# Nanobody changes against a prolyl endopeptidase

The target is prolyl endopeptidase from *Heterodera glycines*.

Target sequence: MFCLLRLAIFGASNGGLLTAVCSQQRPDLFGAVITQLGLLDMLRFNKLGIGSDWVSEYGDPDNATDFSYIYKYSPLQQLSVTPGKQWPATLLLSADHDDLVDVSHTLKYTAQLYHLLRTNAESWQRNPVVAKILVDQGHAFTGTPTEKKIKEKVDIYTFIARALGLKWTE

Starting nanobody, numbered sequentially: QVQLQESGGGLVQAGGSLRLSCAASAAGSSILLLGWYRQAPGKERAAAAAAFDDGRTAAADSVKGRFTISRDNAKNTVYLQMNSLKPEDTAVYYCAAILESDIFALYWGQGTQVTVSS

Predicted complex (target, then binder):
């Protein structure tokens, strides 16, 4: 059983990078992690969306010196699971029309994490790991129709219930 | 910014019933989840039941069928009807809230003692 009270982290865009790195380094500290619109493939961020505008902030992954530095904190490339250590309850949110942080960050990270958990953790992993890609939405989810906002709340509520160890009644 | 006030705890004999209530107030945000945690002596605090603002409810397996959670959104109040109480239900029961504005901040009340005697 996990508890949201241990520590929970939420981050979007650059904060999504932070939440991914922290949850990988200390999965024991977090009961729940939400990575919204996260920068997760730092070796290719400069070629995705408007990522080239951030080279001055993060470095240039096409430069050999910067590459070796960036590789050490790129969530996609540093992803690993430890046998017997529960991966925290994780919700990955992205949008397919996000012009700022490309949806491929979340798609690639989710695929690699599912592969590692299915291959190495099937017998001991019980916390939910869920990815949600919002269709026809951009960064920050502005302009979302009311029906899609309701469906988003339903998915989040299901994640919260699972994270708390609760099951729907009736 | 969030205040939670529990009431309804007390001493009851095994097989009996209690109804807990929690009045909540939150300035500047709607309350996504109101629920109940409990902490038995020597154990970690654990979620028992939760009610979401859309009307759905959830409960731990250990209390399903015996505890019923209900929520009055107009009063920002959540109730826990506890039936068929057992000595192992003895705990401090805490009202808890999650705000829509920050779903990772969990707010607590001061707790109310429930004691079930054999």
């Amino acid at each position: 059983m996990f508890c949201l009270l241990r520590l929970a982290i939420f981050g979007a865009s650059n904060g999504g990078l932070l939440t991914a790195v922290c949850s990988q380094q200390r999965p024991d500290l977090f009961g729940a992690v939400i990575t919204q619109l996260g920068l997760l493939d730092m070796l290719r961020f400069n070629k995705l969306g408007i990522g080239s505008d951030w080279v001055s902030e993060y470095g240039d992954p096409d430069n050999a010196t910067d590459f070796s530095y960036i590789y050490k904190y790129s969530p996609l490339q540093q992803l690993s699971v430890t046998p017997g250590k529960q991966w925290p309850a994780t919700l990955l949110l992205s949008a397919d029309h996000d012009d700022l942080v490309d949806v491929s960050h979340t798609l690639k990270y989710t695929a690699q994490l599912y592969h590692l958990l299915r291959t190495n953790a099937e017998s001991w992993q019980r916390n939910p790991v869920v990815a949600k890609i919002l269709v026809d939405q951009g960064h920050a989810f502005t302009g979302t129709p009311t029906e899609k906002k309701i469906k988003e709340k339903v998915d989040i509520y299901t994640f919260i219930a699972r994270a708390l160890g609760l099951k729907w009644t009736e | 910014q969030v205040q939670l006030q529990e009431s309804g705890g007390g001493l009851v004999q095994a097989g009996g019933s209690l109804r807990l209530s929690c009045a909540a107030s939150a300035a500047g945000s709607s309350i996504l989840l109101l629920g109940w945690y409990r902490q038995a002596p020597g154990k970690e605090r654990a979620a028992a039941a939760a009610a979401f603002d859309d009307g759905r409810t959830a409960a731990a397996d250990s209390v399903k069928g015996r505890f019923t959670i209900s929520r009055d959104n107009a009063k920002n109040t959540v109730y826990l009807q506890m039936n068929s109480l057992k000595p192992e239900d003895t705990a401090v029961y805490y009202c808890a809230a999650i705000l829509e504005s920050d779903i990772f901040a969990l707010y607590w009340g001061q707790g109310t003692q429930v004691t079930v005697s054999s």

All structures and binding effects here are computed, not measured.

## Arg56Phe

Should Arg56Phe be avoided? Yes, predicted binding drops. In the starting design, our current lead, CDR2 residue Arg56 lies against the target's Tyr157 and Trp168. The mutant has no reliable pose, suggesting that a rigid ring cannot replace arginine's flexible, charged chain.

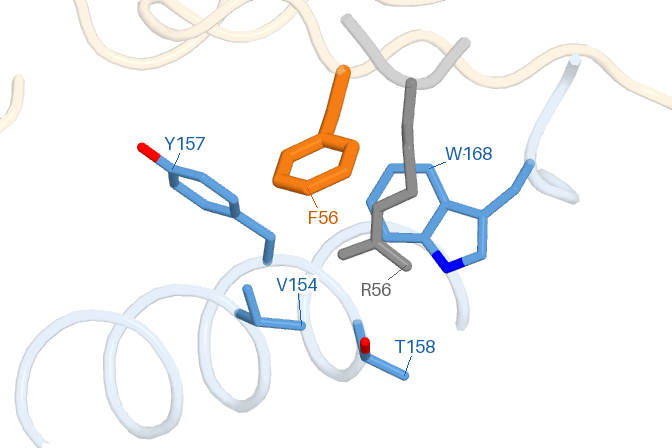
Arg56Phe near target Tyr157 and Trp168, with the old side chain gray, the new orange and target residues blue. Only one of the repeated predictions is pictured each time, with dashes for its possible hydrogen bonds; only those that persist from model to model count as bonds in the text.

## Asp54Gln+Thr57Glu

What verdict would you give Asp54Gln+Thr57Glu? Unfavourable; predicted binding goes down. In CDR2, Asp54 touches the target's Tyr157, while Thr57 hydrogen-bonds to its Thr169, partly backbone to backbone. The mutant's placement is uncertain. Longer side chains may disturb these contacts, but neither change can be blamed alone.

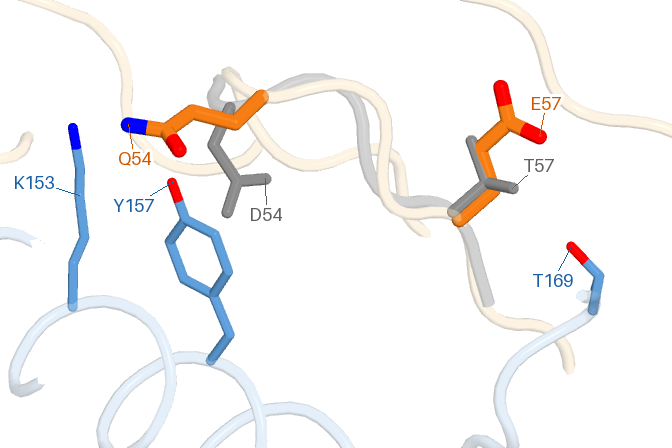
Asp54Gln+Thr57Glu near target Lys153, Tyr157 and Thr169.

## Ala58Arg

Does Ala58Arg make binding tighter, looser or the same? Looser, the prediction says. CDR2's Ala58 nestles against the target's Leu166 and Trp168. Arginine yields no dependable pose, probably because it brings bulk and charge into a snug, hydrophobic spot.

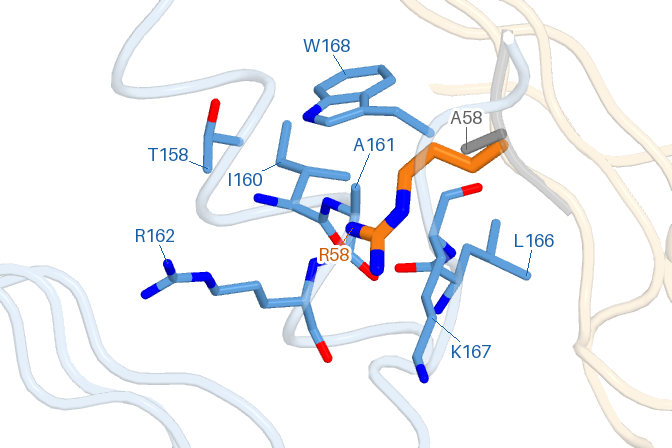
Ala58Arg overlaid on the earlier pose, near target Leu166 and Trp168.

## Phe52Tyr

Should Phe52Tyr be avoided? Yes, modelled binding falls. Phe52, in CDR2, rests on the target's Tyr157, Ile160 and Trp168. Tyrosine adds only a hydroxyl, yet the complex becomes uncertain. This hydrophobic patch may offer the hydroxyl neither room nor a partner.

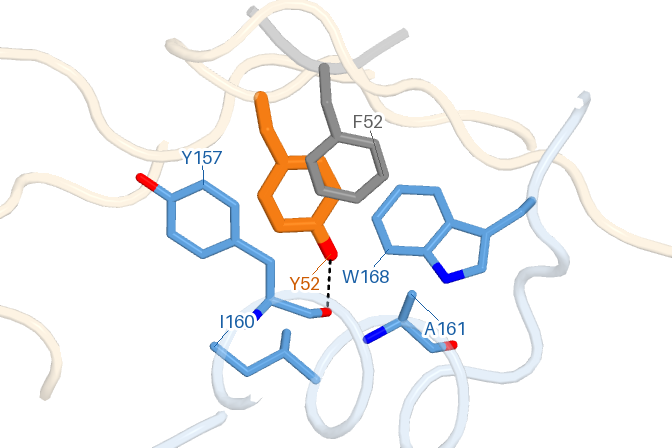
Phe52Tyr near target Tyr157, Ile160 and Trp168.

## Phe52His

How would you judge Phe52His? Unfavourable; computed binding declines. Histidine keeps a ring but finds no convincing pose. Being smaller and more polar, it is probably a poor match for the target's Tyr157, Ile160 and Trp168.

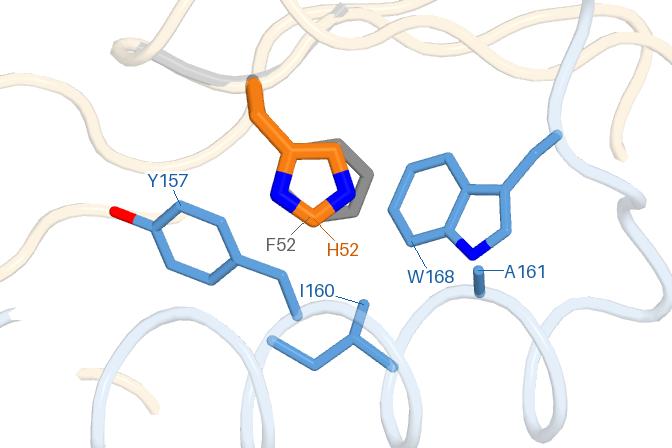
Phe52His overlaid on the earlier pose, near target Tyr157, Ile160 and Trp168.

## Phe52Met

Give a verdict on Phe52Met: tighter, looser or the same? Looser, by prediction. Methionine is hydrophobic, but this mutant also lacks a trustworthy pose. The target's Tyr157 and Trp168 seem to prefer a flat ring to a flexible chain.

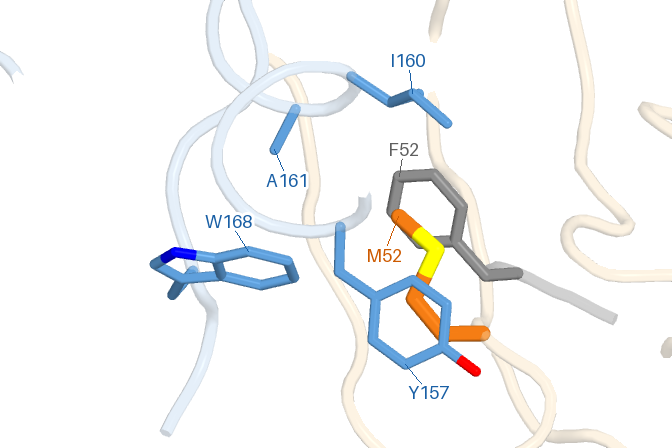
Phe52Met near target Tyr157, Ile160 and Trp168.

## Phe104Trp

Should Phe104Trp be avoided? Not necessarily; it is predicted to be about neutral. CDR3's Phe104 contacts the target's Ala8, Ile9, Phe10 and Ile34, whereas tryptophan keeps only Ile9. The contacts do not explain why this costs so little. The starting design remains the current lead.

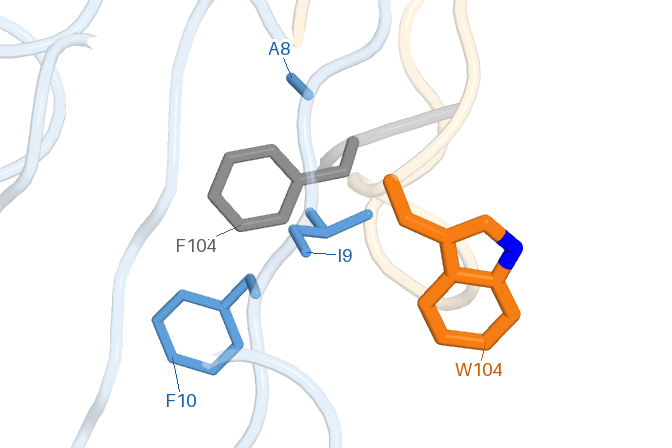
Phe104Trp near target Ala8, Ile9 and Phe10, with the old binder overlaid on the new pose.

## Arg56Ser+Ala58Gln

What is your verdict on Arg56Ser+Ala58Gln? Unfavourable; expected binding goes down. Both CDR2 residues normally touch the target's Trp168, and the mutant cannot be placed reliably. Serine may leave a gap, or glutamine may crowd the target's Leu166; their effects cannot be separated.

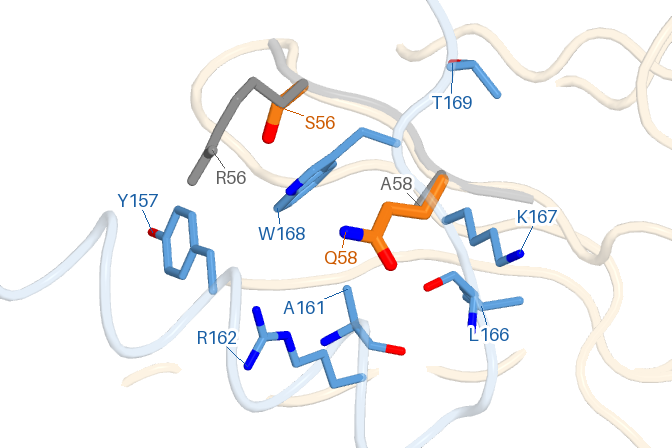
Arg56Ser+Ala58Gln overlaid on the earlier pose, near target Tyr157, Leu166 and Trp168.

## Ala50Tyr

Is binding tighter, looser or the same with Ala50Tyr? Looser, as modelled. Ala50, in CDR2, only grazes the target's Leu166. Tyrosine leaves the pose in doubt, so any space there is probably too small for a ring.

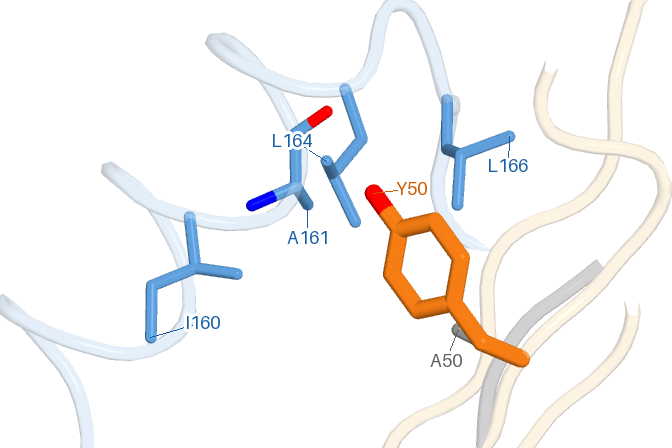
Ala50Tyr overlaid on the earlier pose, near target Ile160, Leu164 and Leu166.

## Glu100Asp+Tyr107Pro

Should Glu100Asp+Tyr107Pro be avoided? No, it boosts predicted binding and becomes the current lead. In CDR3, position 100 gives up its salt bridge to the target's Lys153, and neither new residue makes a lasting contact, nor did Tyr107.

The pose shifts: binder Asp53 settles against target Tyr157 and binder Ile98 against target Ile160, while binder Phe104 leaves target Ala8 and Ile34. A reshaped loop may explain the gain, but neither change can take sole credit.

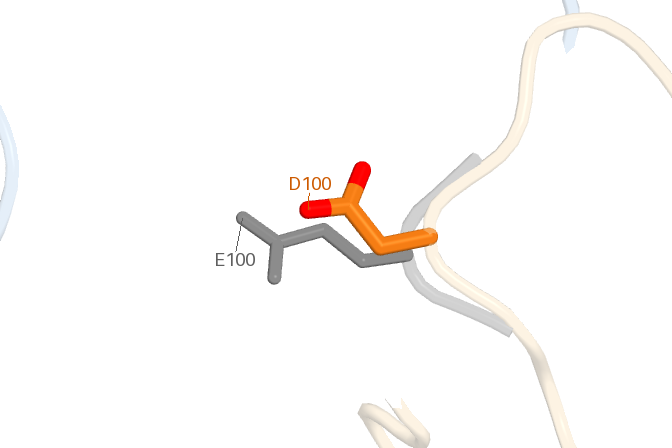
Glu100Asp, with the old binder overlaid on the new pose and no target residue close enough to draw.

## Phe52Ile

How would you rate Phe52Ile? Very unfavourable; predicted binding falls sharply. The current lead's Phe52 still meets the target's Tyr157, Ile160 and Trp168, but isoleucine gives no credible pose. Its branched shape presumably cannot reproduce the ring's broad face.

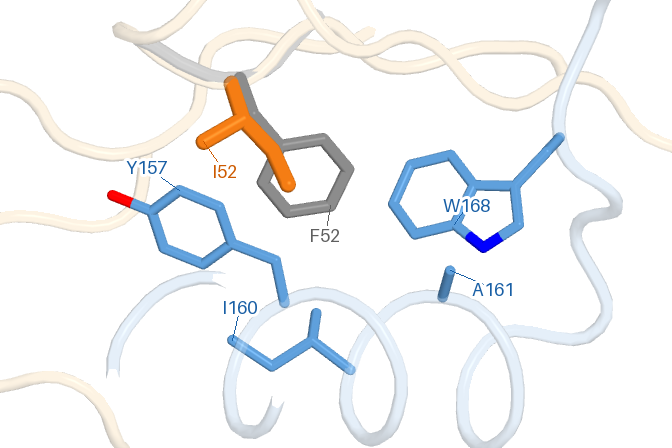
Phe52Ile overlaid on the earlier pose, near target Tyr157, Ile160 and Trp168.

## Asp102Pro

Tighter, looser or the same with Asp102Pro? Much tighter in the prediction, making this mutant the current lead. CDR3's Asp102 only skims the target's Phe10, Gly11, Ala12 and Gly15, whereas proline sits against Gly15, Leu18 and Thr19 on a target helix.

Binder Ile98 also trades target Ile160 for Ala8, and binder Pro107 reaches target Leu7. Proline probably helps by removing charge from a largely nonpolar surface and stiffening the loop.

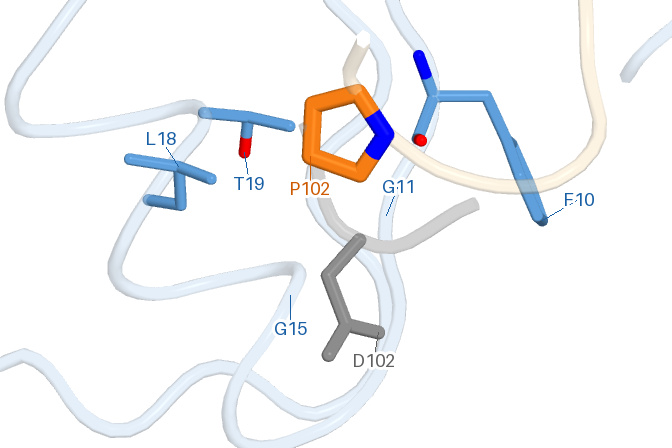
Asp102Pro near target Gly15, Leu18 and Thr19, with the old binder overlaid on the new pose.

## Asp53Ile

Should Asp53Ile be avoided? Yes, computed binding drops steeply. CDR2's Asp53 now forms a salt bridge with the target's Lys153, and both touches and hydrogen-bonds to its Tyr157. Isoleucine merely brushes Tyr157. Losing those polar bonds likely explains the fall.

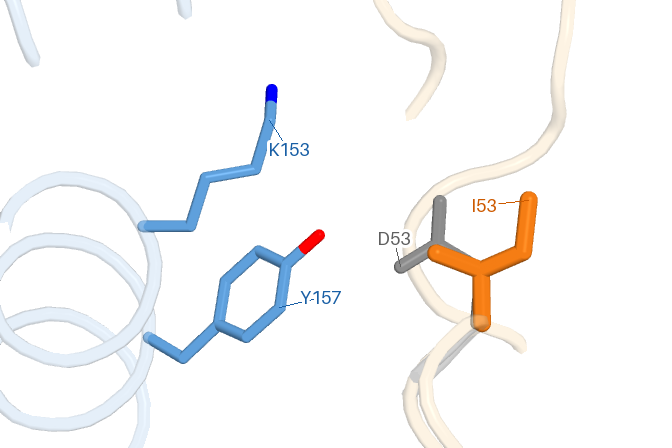
Asp53Ile near target Lys153 and Tyr157.

## Asp100Tyr

What verdict does Asp100Tyr deserve? Neutral; predicted binding is essentially flat. In CDR3, tyrosine leans on the target's Phe10, which aspartate hardly reaches, but binder Asp53 loses its packing against target Tyr157. The two effects may cancel, and the current lead keeps Asp100.

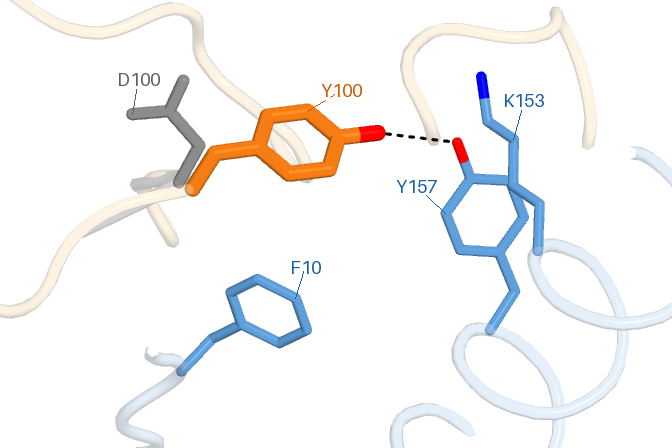
Asp100Tyr near target Phe10, Lys153 and Tyr157.

## Phe52Leu

Does Phe52Leu bind tighter, looser or the same? Far looser, by computation. With leucine facing the target's Tyr157, Ile160 and Trp168, no dependable pose emerges. Taken together, the changes here suggest a need for a flat, nonpolar ring of phenylalanine's size.

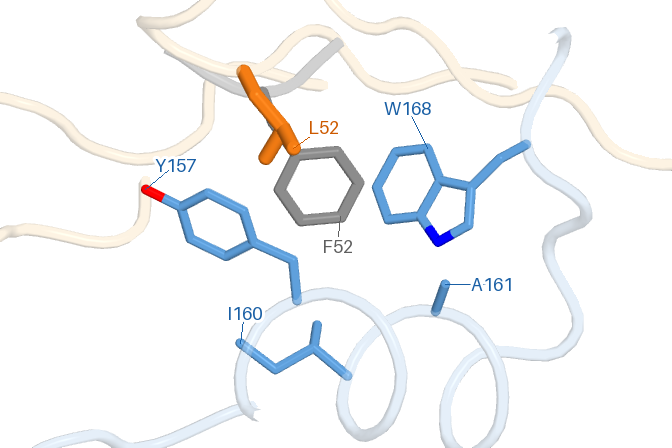
Phe52Leu near target Tyr157, Ile160 and Trp168.

## Ala105Pro

Should Ala105Pro be avoided? No, it raises predicted binding and becomes the current lead. Neither residue at this CDR3 position holds a contact with the target. However, the binder's framework Tyr37 gains target Leu7, and its Leu106 gains target Phe30. Proline may act indirectly, holding the loop in a useful shape.

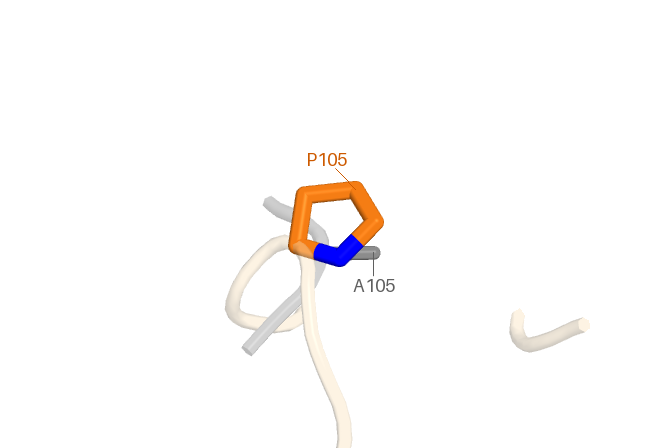
Ala105Pro, with no target residue close enough to draw.

## Ile98Val

What verdict would you give Ile98Val? Favourable; modelled binding goes up, and the change is kept. Both side chains at this CDR3 position touch the target's Ala8. Binder Tyr37 gains target Arg6 and binder Pro102 gains target Ile9, while binder Phe104 and Pro107 release target Phe30 and Leu7, respectively. The smaller valine may let the loop settle better, though these exchanges do not clearly explain the gain.

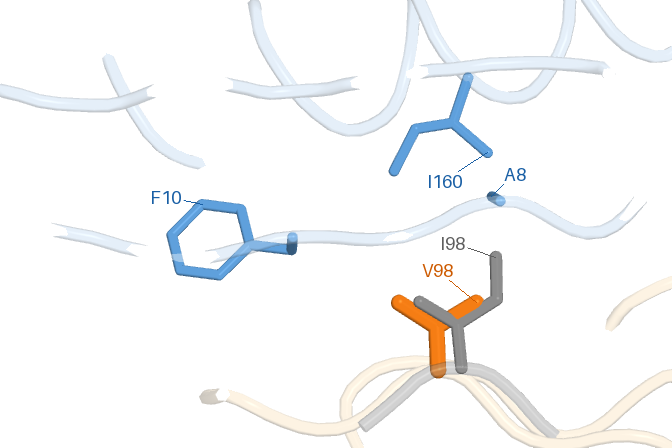
Ile98Val near target Ala8, Phe10 and Ile160.

## What this target wants

The best design carries Ile98Val+Glu100Asp+Asp102Pro+Ala105Pro+Tyr107Pro, all in CDR3. It is predicted to bind far better than the start, with a confidently modelled interface.

Final sequence: QVQLQESGGGLVQAGGSLRLSCAASAAGSSILLLGWYRQAPGKERAAAAAAFDDGRTAAADSVKGRFTISRDNAKNTVYLQMNSLKPEDTAVYYCAAVLDSPIFPLPWGQGTQVTVSS

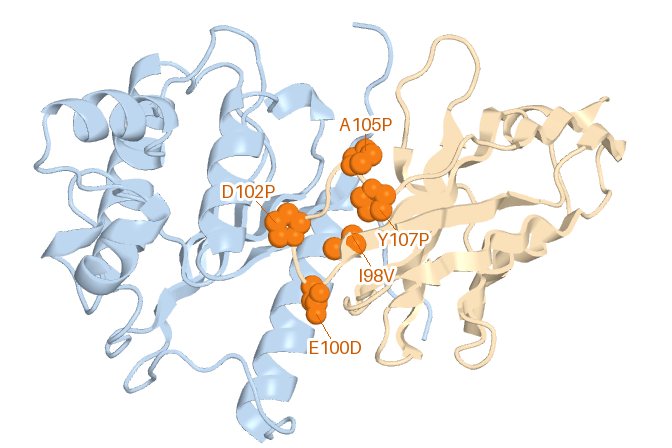
The final complex, with the target pale blue, the binder pale orange and side chains that differ from the start as orange spheres.

In CDR2, the predictions favor phenylalanine at 52 against the target's Tyr157, Ile160 and Trp168, and aspartate at 53 for its Lys153 and Tyr157. They also favor keeping Arg56 beside target Trp168, and alanine at 50 and 58 beside target Leu166. Binder Thr57 and Ala59 pair backbones with target Thr169 and Lys167.

In CDR3, they favor nonpolar side chains and a proline-rich loop: Val98 on target Ala8, Pro102 and Phe104 on target Ile9 and Leu18, and Leu106 on target Leu7 and Phe30. Pro105 seems to help indirectly, while position 100 tolerates tyrosine and 104 tolerated tryptophan in the starting design. In the framework, Tyr37 and Trp108 cover target Leu7, and Glu44 and Asp61 form salt bridges with target Arg6 and Lys167, respectively.

The predictions argue against replacing the binder's Phe52, adding bulk at 50 or 58, making 53 hydrophobic, putting a ring at 56, or keeping aspartate at 102.